# Designing a minibinder for a Streptomyces recombinase domain

The target is a resolvase/invertase-type recombinase catalytic domain-containing protein from Streptomyces, possibly just one domain of it.

Target sequence: MGVERFKVIVYVCTAANADLSLSRQECIEHAEMYGWDVVATIVDNTGLSAPQGRTGLSEAVERIKANEAGAILTAYRSMISPRQDEYDQIVAEVEEVGGFLAVRDRER

Starting binder: QELYFYAPGNNPNLVEVLIRPGNIIQLAYRDKKRKRNYLVTAEIIRVKDDRLLVRTLGRPHRGRLVPPDEELRVRVVRRPDGSFAQTVEAV

A model of the two together, with the target as the first chain:
Amino acid sequence: MGVERFKVIVYVCTAANADLSLSRQECIEHAEMYGWDVVATIVDNTGLSAPQGRTGLSEAVERIKANEAGAILTAYRSMISPRQDEYDQIVAEVEEVGGFLAVRDRER
Amino acid sequence: QELYFYAPGNNPNLVEVLIRPGNIIQLAYRDKKRKRNYLVTAEIIRVKDDRLLVRTLGRPHRGRLVPPDEELRVRVVRRPDGSFAQTVEAV
Repeated sequence: MGVERFKVIVYVCTAANADLSLSRQECIEHAEMYGWDVVATIVDNTGLSAPQGRTGLSEAVERIKANEAGAILTAYRSMISPRQDEYDQIVAEVEEVGGFLAVRDRER
Repeated sequence: QELYFYAPGNNPNLVEVLIRPGNIIQLAYRDKKRKRNYLVTAEIIRVKDDRLLVRTLGRPHRGRLVPPDEELRVRVVRRPDGSFAQTVEAV
């Protein structure tokens, strides 16, 4: 009977013009530092201007709602949105379903 | 200044140094009663074996608020593979 680690979903997106492989690794290392369990890594390759939008982010939110994880962990604020109003709305959506958004580097 | 629980290469002595009364840590946990997940900053008040008593320092990051000065129990367990786990229990 062991203690279960806090579960997170790592989310990365090309919209931040970042090296996705490095960003994913940085999020995994961040989770290891906190003792969090990364239960999934979700990648949006289409960017914010893609015609299909951000289906990966929507999937991550739905998994929080289903209690499959407690938070979304991403590398940069800009991976969520470069626009403050859109960023704040996404934060509110994650909180509405009972999770929180964790950002490794809040200054990019 | 924040302190994180840290599992650097299976070094239990480093974890013990970081977990002392007076140190500030950051915790993520799920409150099953409220059905919400929180990220909180807390001060370690007391340490006994693998258990901590901590007190929250203000509002949790972006989540449903844990009131200031709420006391939480935290259990820290080192797993056989060298990683560690922590969980928050009601006081």

Every structure here is computed, and every verdict on binding is a prediction drawn from those structures, not a measurement.

## Step 1: L39Y/R62D/F84I/Q86N

The binder's L39 rests against target F100, and its Q86 hydrogen-bonds to the backbone of target Y34. Its R62 and F84 only graze the target's E95 and G35. What happens when all four change?

Prediction: Computed binding goes down sharply. No reliable complex emerges, and no single change can be blamed. As with any variant that fails to come out ahead, the changes are dropped.

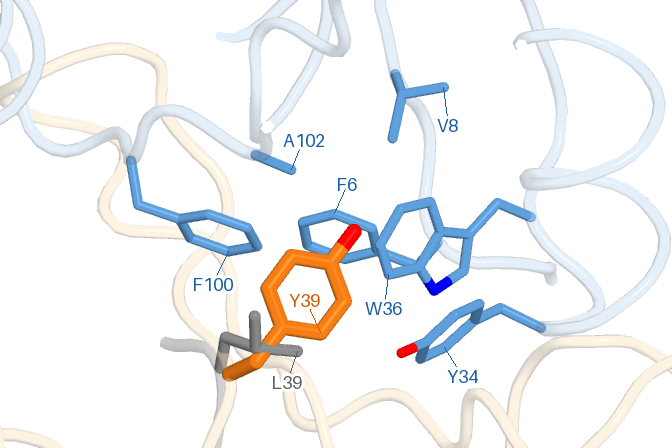
L39Y, laid onto the earlier pose near target Y34, W36 and F100, with the old side chain gray, the new one orange and target residues blue. Only one of the repeated predictions is pictured each time, with dashes for its possible hydrogen bonds; some don't hold up in repeat predictions, and the text doesn't count them.

## Step 2: Q86D

Can aspartate replace the binder's Q86, which hydrogen-bonds to the backbone of target Y34?

Prediction: The variant comes out far behind, with no trustworthy pose. Aspartate adds negative charge and, like the asparagine of step 1, is shorter than glutamine, so reach may matter here.

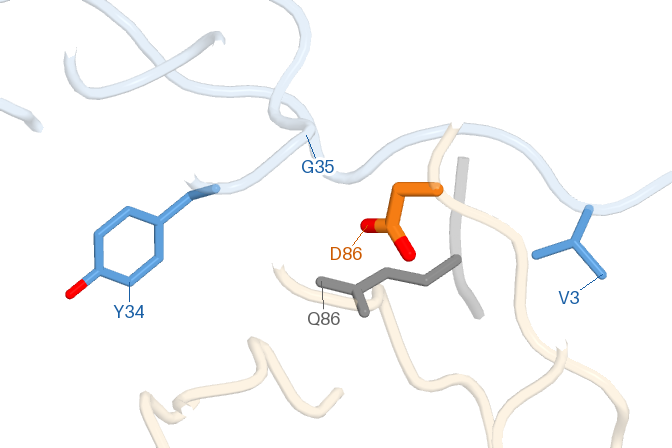
Q86D with target V3, Y34 and G35.

## Step 3: Q26M

The binder's Q26 both hydrogen-bonds to target Y34 and packs against it. How does nonpolar methionine fare?

Prediction: Computed binding holds steady. M26 only brushes Y34 and the binder's Q86 loses its hydrogen bond, while its R64 gains a backbone hydrogen bond to target E95. Neither lost bond seems essential, so step 2 probably reflects more than one missing bond.

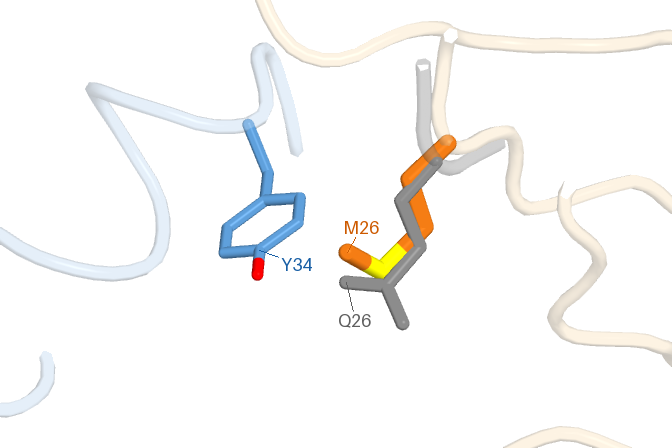
Q26M beside target Y34.

## Step 4: T87I

The binder's T87 lies against target V3. Does a larger, greasier side chain suit that contact?

Prediction: Computed binding goes down steeply, and the binder finds no dependable placement. Isoleucine is branched like threonine but bulkier and without a hydroxyl, so crowding is a plausible cause.

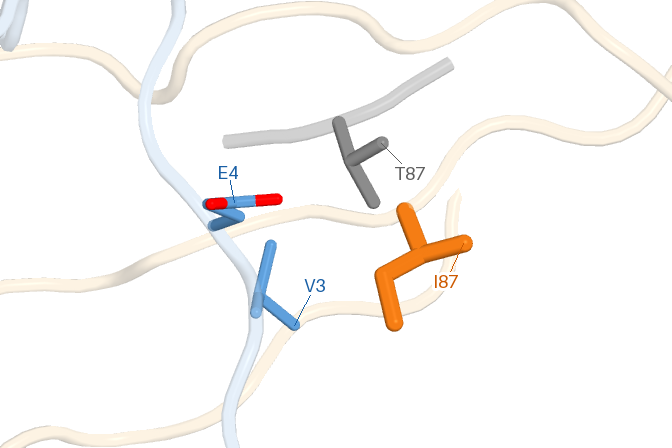
T87I, laid onto the earlier pose beside target V3 and E4.

## Step 5: Y4W/Y38M/L39I/H61F

In the binder, Y4 packs against target Y34 and L39 against target F100. Its Y38 skims F100, and H61 has no stable partner. What do these four hydrophobic replacements do?

Prediction: This design comes out behind. I39 meets target W36 and F100, F61 reaches target E95, and M38 still skims F100. But W4 leaves Y34, and the binder's A28, R30 and R75 lose packing on the target's F100, N67 and V3. These losses may outweigh the gains.

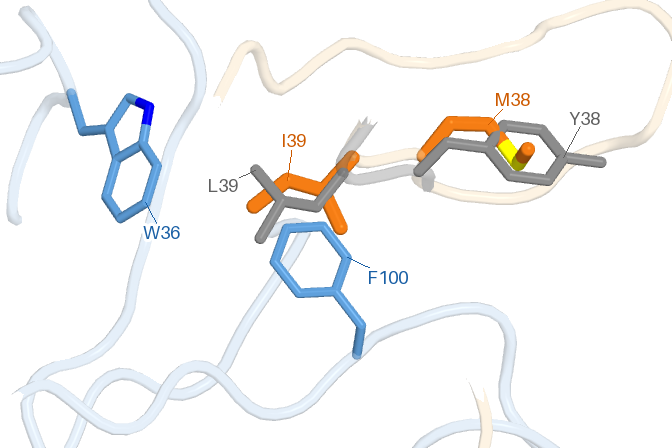
L39I and Y38M with target W36 and F100.

## Step 6: R36I

The binder's R36 hydrogen-bonds to the backbone of target E95. What if isoleucine takes its place?

Prediction: The two designs come out about level. I36 only grazes target G98, but the binder's R64 now bonds to the E95 backbone, perhaps making up the loss.

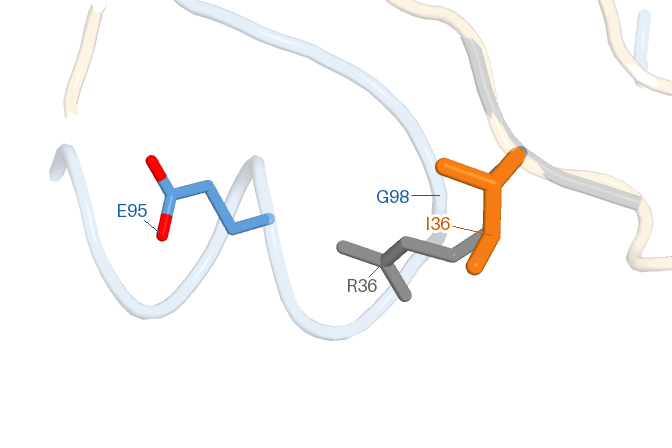
R36I near target E95 and G98.

## Step 7: Y38W

The binder's Y38 makes only glancing contact with target F100. Does a larger ring matter there?

Prediction: Computed binding goes up. W38 still hardly meets F100, but the pose shifts: the binder's L14 settles on target M33 and its R36 on target G98, while its R30 leaves target N67. The benefit seems indirect, perhaps from how the binder sits. Y38W is carried forward in the best design so far.

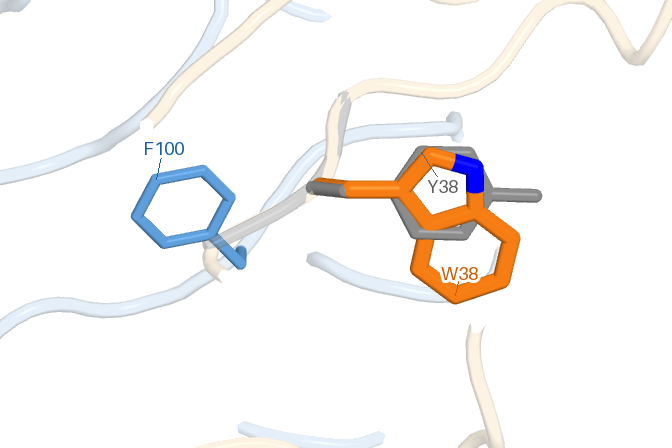
Y38W beside target F100.

## Step 8: P12K/Y29S/L65V/R79E

The binder's R79 packs against target R5 despite their like charges, and its L65 lies on target E95. Its Y29 brushes target F6, while P12 has no lasting contact. How does this set, with its charge reversal, perform?

Prediction: It comes out far behind, without a credible pose. Glutamate opposite R5 looks sensible, but any benefit is hidden in a set that also removes an aromatic ring and a rigid loop proline.

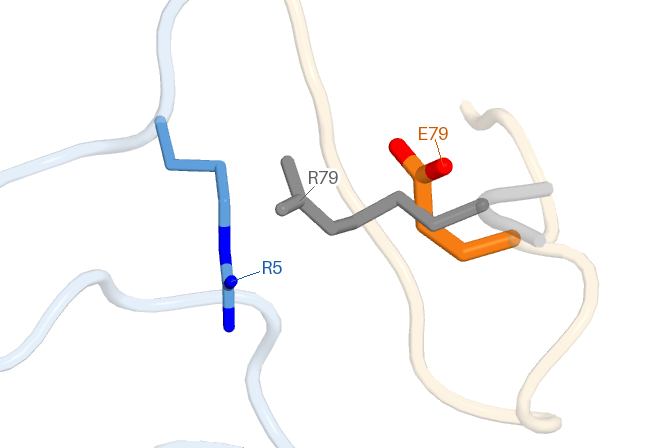
R79E, laid onto the earlier pose beside target R5.

## Step 9: N11Q/Y29H/L65D/R75L

Here the binder's L65 packs on target E95 and its R75 on target M1. Its Y29 is barely in reach of target F6, and N11 has no settled partner. What follows from replacing them?

Prediction: Computed binding again goes down heavily, and no convincing complex forms. D65 could repel E95, though this step and the last both alter binder positions 29 and 65, so the cause remains open.

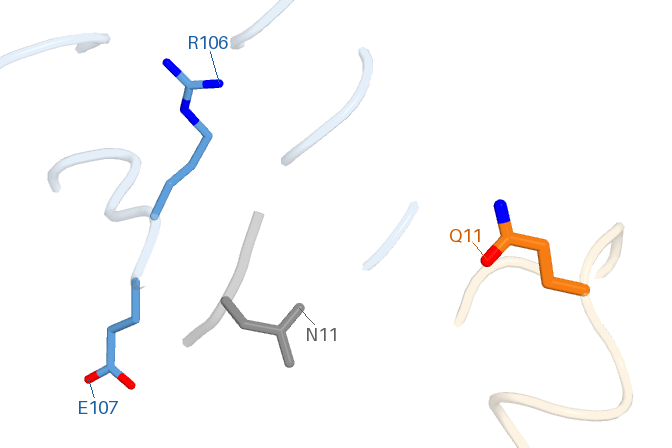
N11Q, laid onto the earlier pose near target R106 and E107.

## Step 10: Y6A/E16M/L18P/F84Y

The binder's Y6 and F84 just graze the target's M33 and G35, while its E16 and L18 make no consistent contact. Do such marginal positions matter?

Prediction: The variant comes out far ahead. A6 packs against target Y34 and M16 against target M33. Y84 skims the target's R5 and G35, and P18 stays clear. The binder's N11 now hydrogen-bonds to target D105 and the R106 backbone, and its P12 meets target R104.

A smaller residue at 6 and a nonpolar one at 16 may let the binder nestle against the target's helix, though no change is tested alone. All four join Y38W in the best design so far.

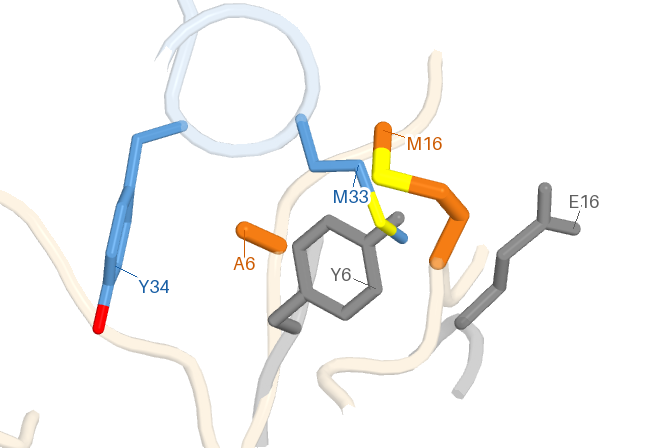
Y6A and E16M with target M33 and Y34.

## Step 11: D81N

The binder's D81 sits in a loop with no regular target contact. Does removing its charge count?

Prediction: Computed binding is essentially unchanged. N81 brushes target E32, while the binder's R79 and T87 lose packing on the target's R5 and V3. This charge appears to matter little.

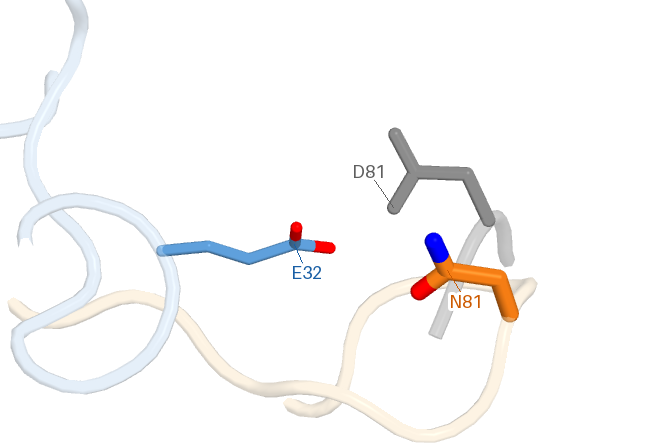
D81N near target E32.

## Step 12: N11T/R36N/Y84T/A85L

The binder's N11 hydrogen-bonds to target D105 and R106 and packs on E107. Its R36 engages target E95 and G98, Y84 skims target R5 and G35, and A85 rests on target V3. What comes of changing all four?

Prediction: Computed binding goes down a long way. T11 only grazes target R104, N36 keeps just G98, T84 touches little, and L85 moves onto R5. The binder's R64 also lets go of target A92 and E95. The lost hydrogen bonds are likely contributors.

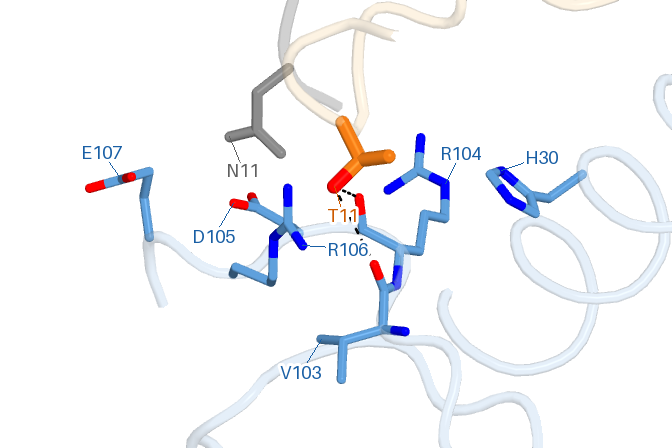
N11T with target H30 and V103 through E107.

## Step 13: G63T

The binder's G63 lies in a loop, just within reach of target E95. Is a side chain welcome here?

Prediction: The variant comes out behind. T63 still only grazes E95, and the binder's N11 loses its packing on target E107, though some packing appears elsewhere. The contacts explain little; the loop may need glycine's flexibility.

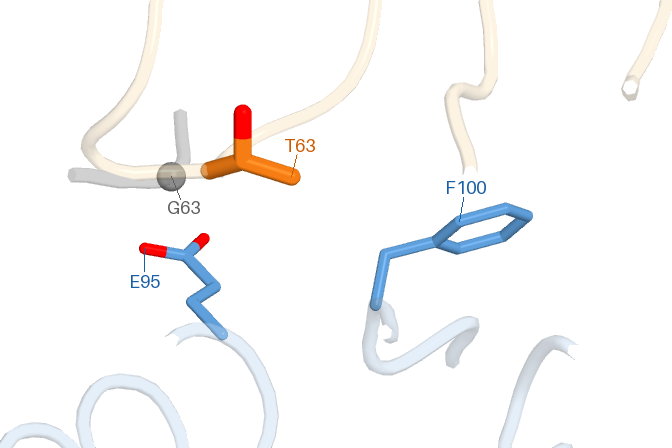
G63T with target E95 and F100.

## Step 14: Q26E

The binder's Q26 hydrogen-bonds to target Y34. Can its charged counterpart do the job?

Prediction: Neither design pulls ahead. E26 keeps the bond and adds packing on Y34, while the binder's R62 forms a salt bridge with target D88. Alongside step 3, this suggests a tolerant position, and Q26 stays.

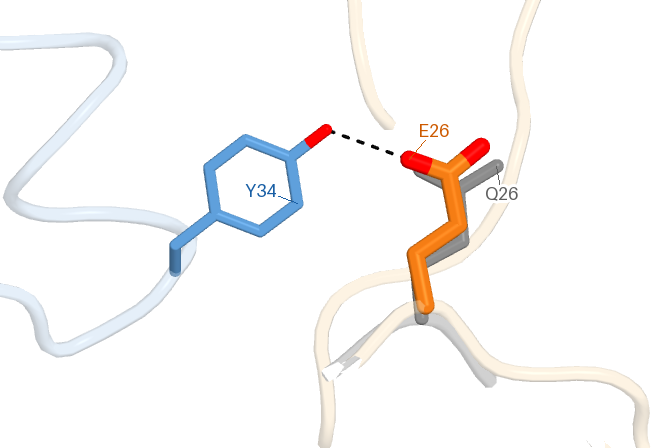
Q26E beside target Y34.

## Step 15: N11Y/N37H/L65M/A85V

The binder's N11 holds target D105 through E107. Its N37 packs on target F6, G70 and F100 and hydrogen-bonds to the G98 backbone. Its L65 packs on and bonds to target E95, and A85 meets target V3. How do larger or longer residues fare?

Prediction: Computed binding goes down markedly. H37 keeps the same contacts and V85 adds target R5, but Y11 merely packs on D105 and M65 leaves the target. The damage probably lies in these two binder loops.

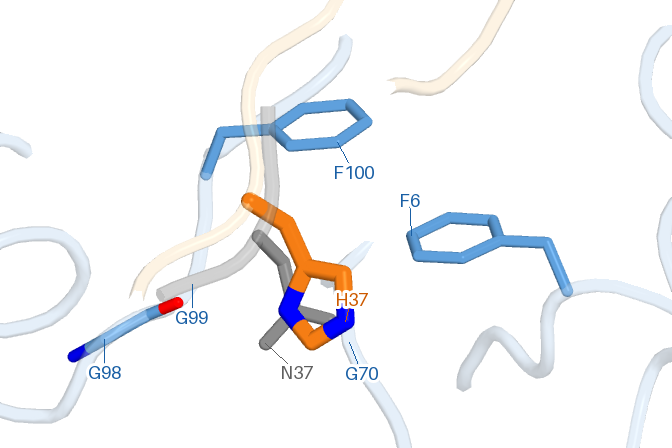
N37H with target F6, G70, G98, G99 and F100.

## Step 16: P60S

The binder's P60 has no persistent contact with the target. What does serine do here?

Prediction: This design comes out behind. S60 makes no steady contact either, but the binder's R64 and L65 lose their backbone hydrogen bonds to target E95, and R64 leaves target A92. Proline may hold the loop in shape for its neighbors.

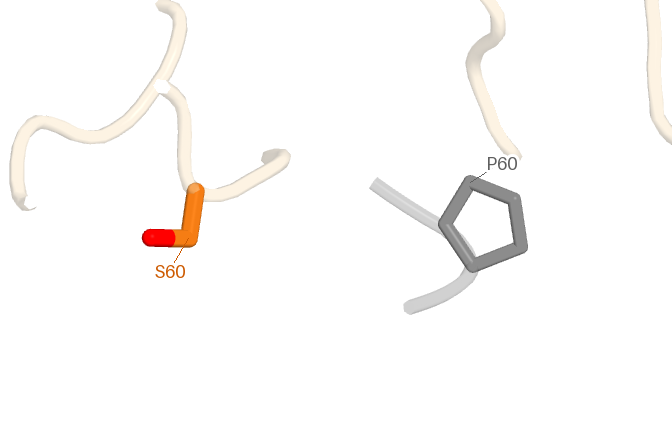
P60S, with the old binder laid onto the new pose and no target residue close enough to draw.

## Step 17: R62G

In the same binder loop, R62 also lacks a steady partner. What if its side chain goes entirely?

Prediction: Computed binding barely moves. G62 stays off the target, and the binder's L65 loses its backbone bond to target E95. This side chain seems dispensable.

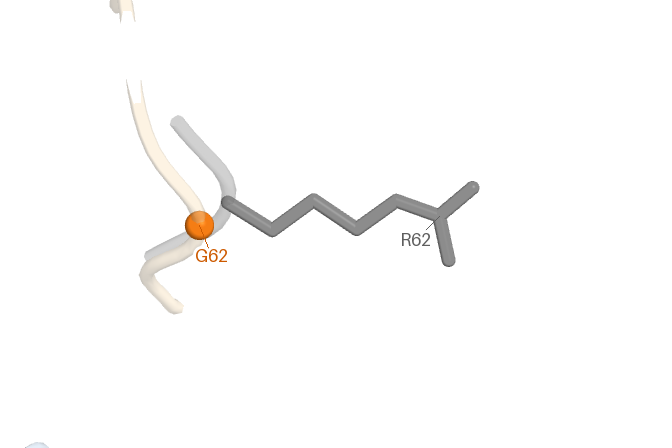
R62G, with no target residue close enough to draw.

## Step 18: V15A/M16E/L39I/R59K

The binder's M16 packs on target M33, which its V15 brushes. Its L39 lies against target Y34, W36 and F100, and R59 forms a salt bridge with target E95. How does this combination compare?

Prediction: It comes out far behind. The pose shifts, A15, E16 and K59 all lose touch, and I39 gives up Y34. The binder's N11 also releases target D105 through E107. This fits a role for methionine at 16 without isolating it.

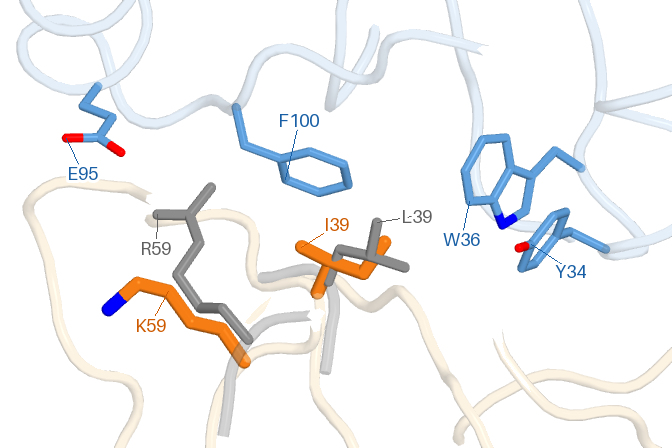
L39I and R59K with target Y34, W36, E95 and F100.

## Step 19: T87S

The binder's T87 packs against target V3. What about a smaller side chain that keeps the hydroxyl?

Prediction: Computed binding stays about the same. S87 only skims target V3 and E4, and the binder's A85 takes over from its R79 in packing on target R5. With step 4, this suggests a site that accepts small polar residues but not greasy bulk.

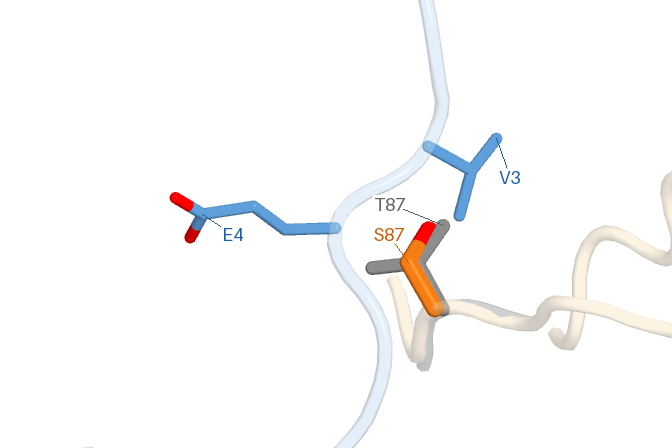
T87S beside target V3 and E4.

## What the predictions favor

The best design overall comes from step 10 and carries Y6A/E16M/L18P/Y38W/F84Y. It comes out far ahead of the start in the prediction, with a confidently modelled interface.

Final binder: QELYFAAPGNNPNLVMVPIRPGNIIQLAYRDKKRKRNWLVTAEIIRVKDDRLLVRTLGRPHRGRLVPPDEELRVRVVRRPDGSYAQTVEAV

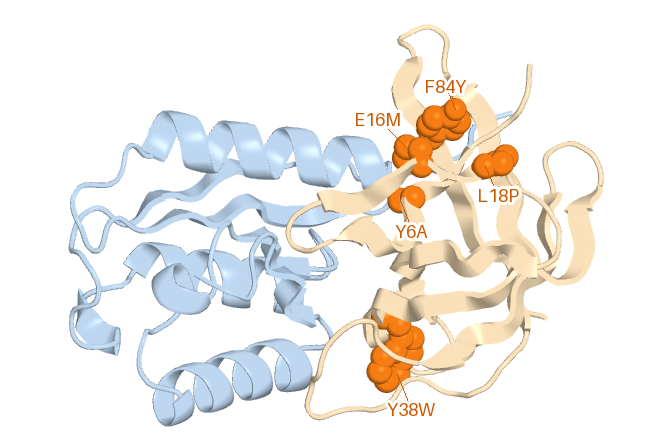
The final complex, with the target pale blue, the binder pale orange and side chains that differ from the start as orange spheres.

The predictions favor nonpolar cover for the target's M33, Y34, W36, F6 and F100. The binder supplies it with small A6 and A28 and aliphatic L14, M16 and L39, apparently helped by W38 from the side. Its N37 pairs with the backbone of target G98.

Two binder loops add polar anchors. N11 hydrogen-bonds to target D105 and R106, with P12 packing alongside. R59, R64 and L65 gather around target E95, seemingly supported by rigid P60 and flexible G63. Every set that replaces N11 or L65 comes out far behind, though neither changes alone.

Near target V3 and Y34, the predictions favor a small polar residue at binder position 87 and glutamine at 86, while binder positions 26, 36, 62 and 81 tolerate the single changes tried. They argue against greasy bulk at 87, aspartate at 86, and replacing the proline and glycine that appear to shape the loop facing target E95.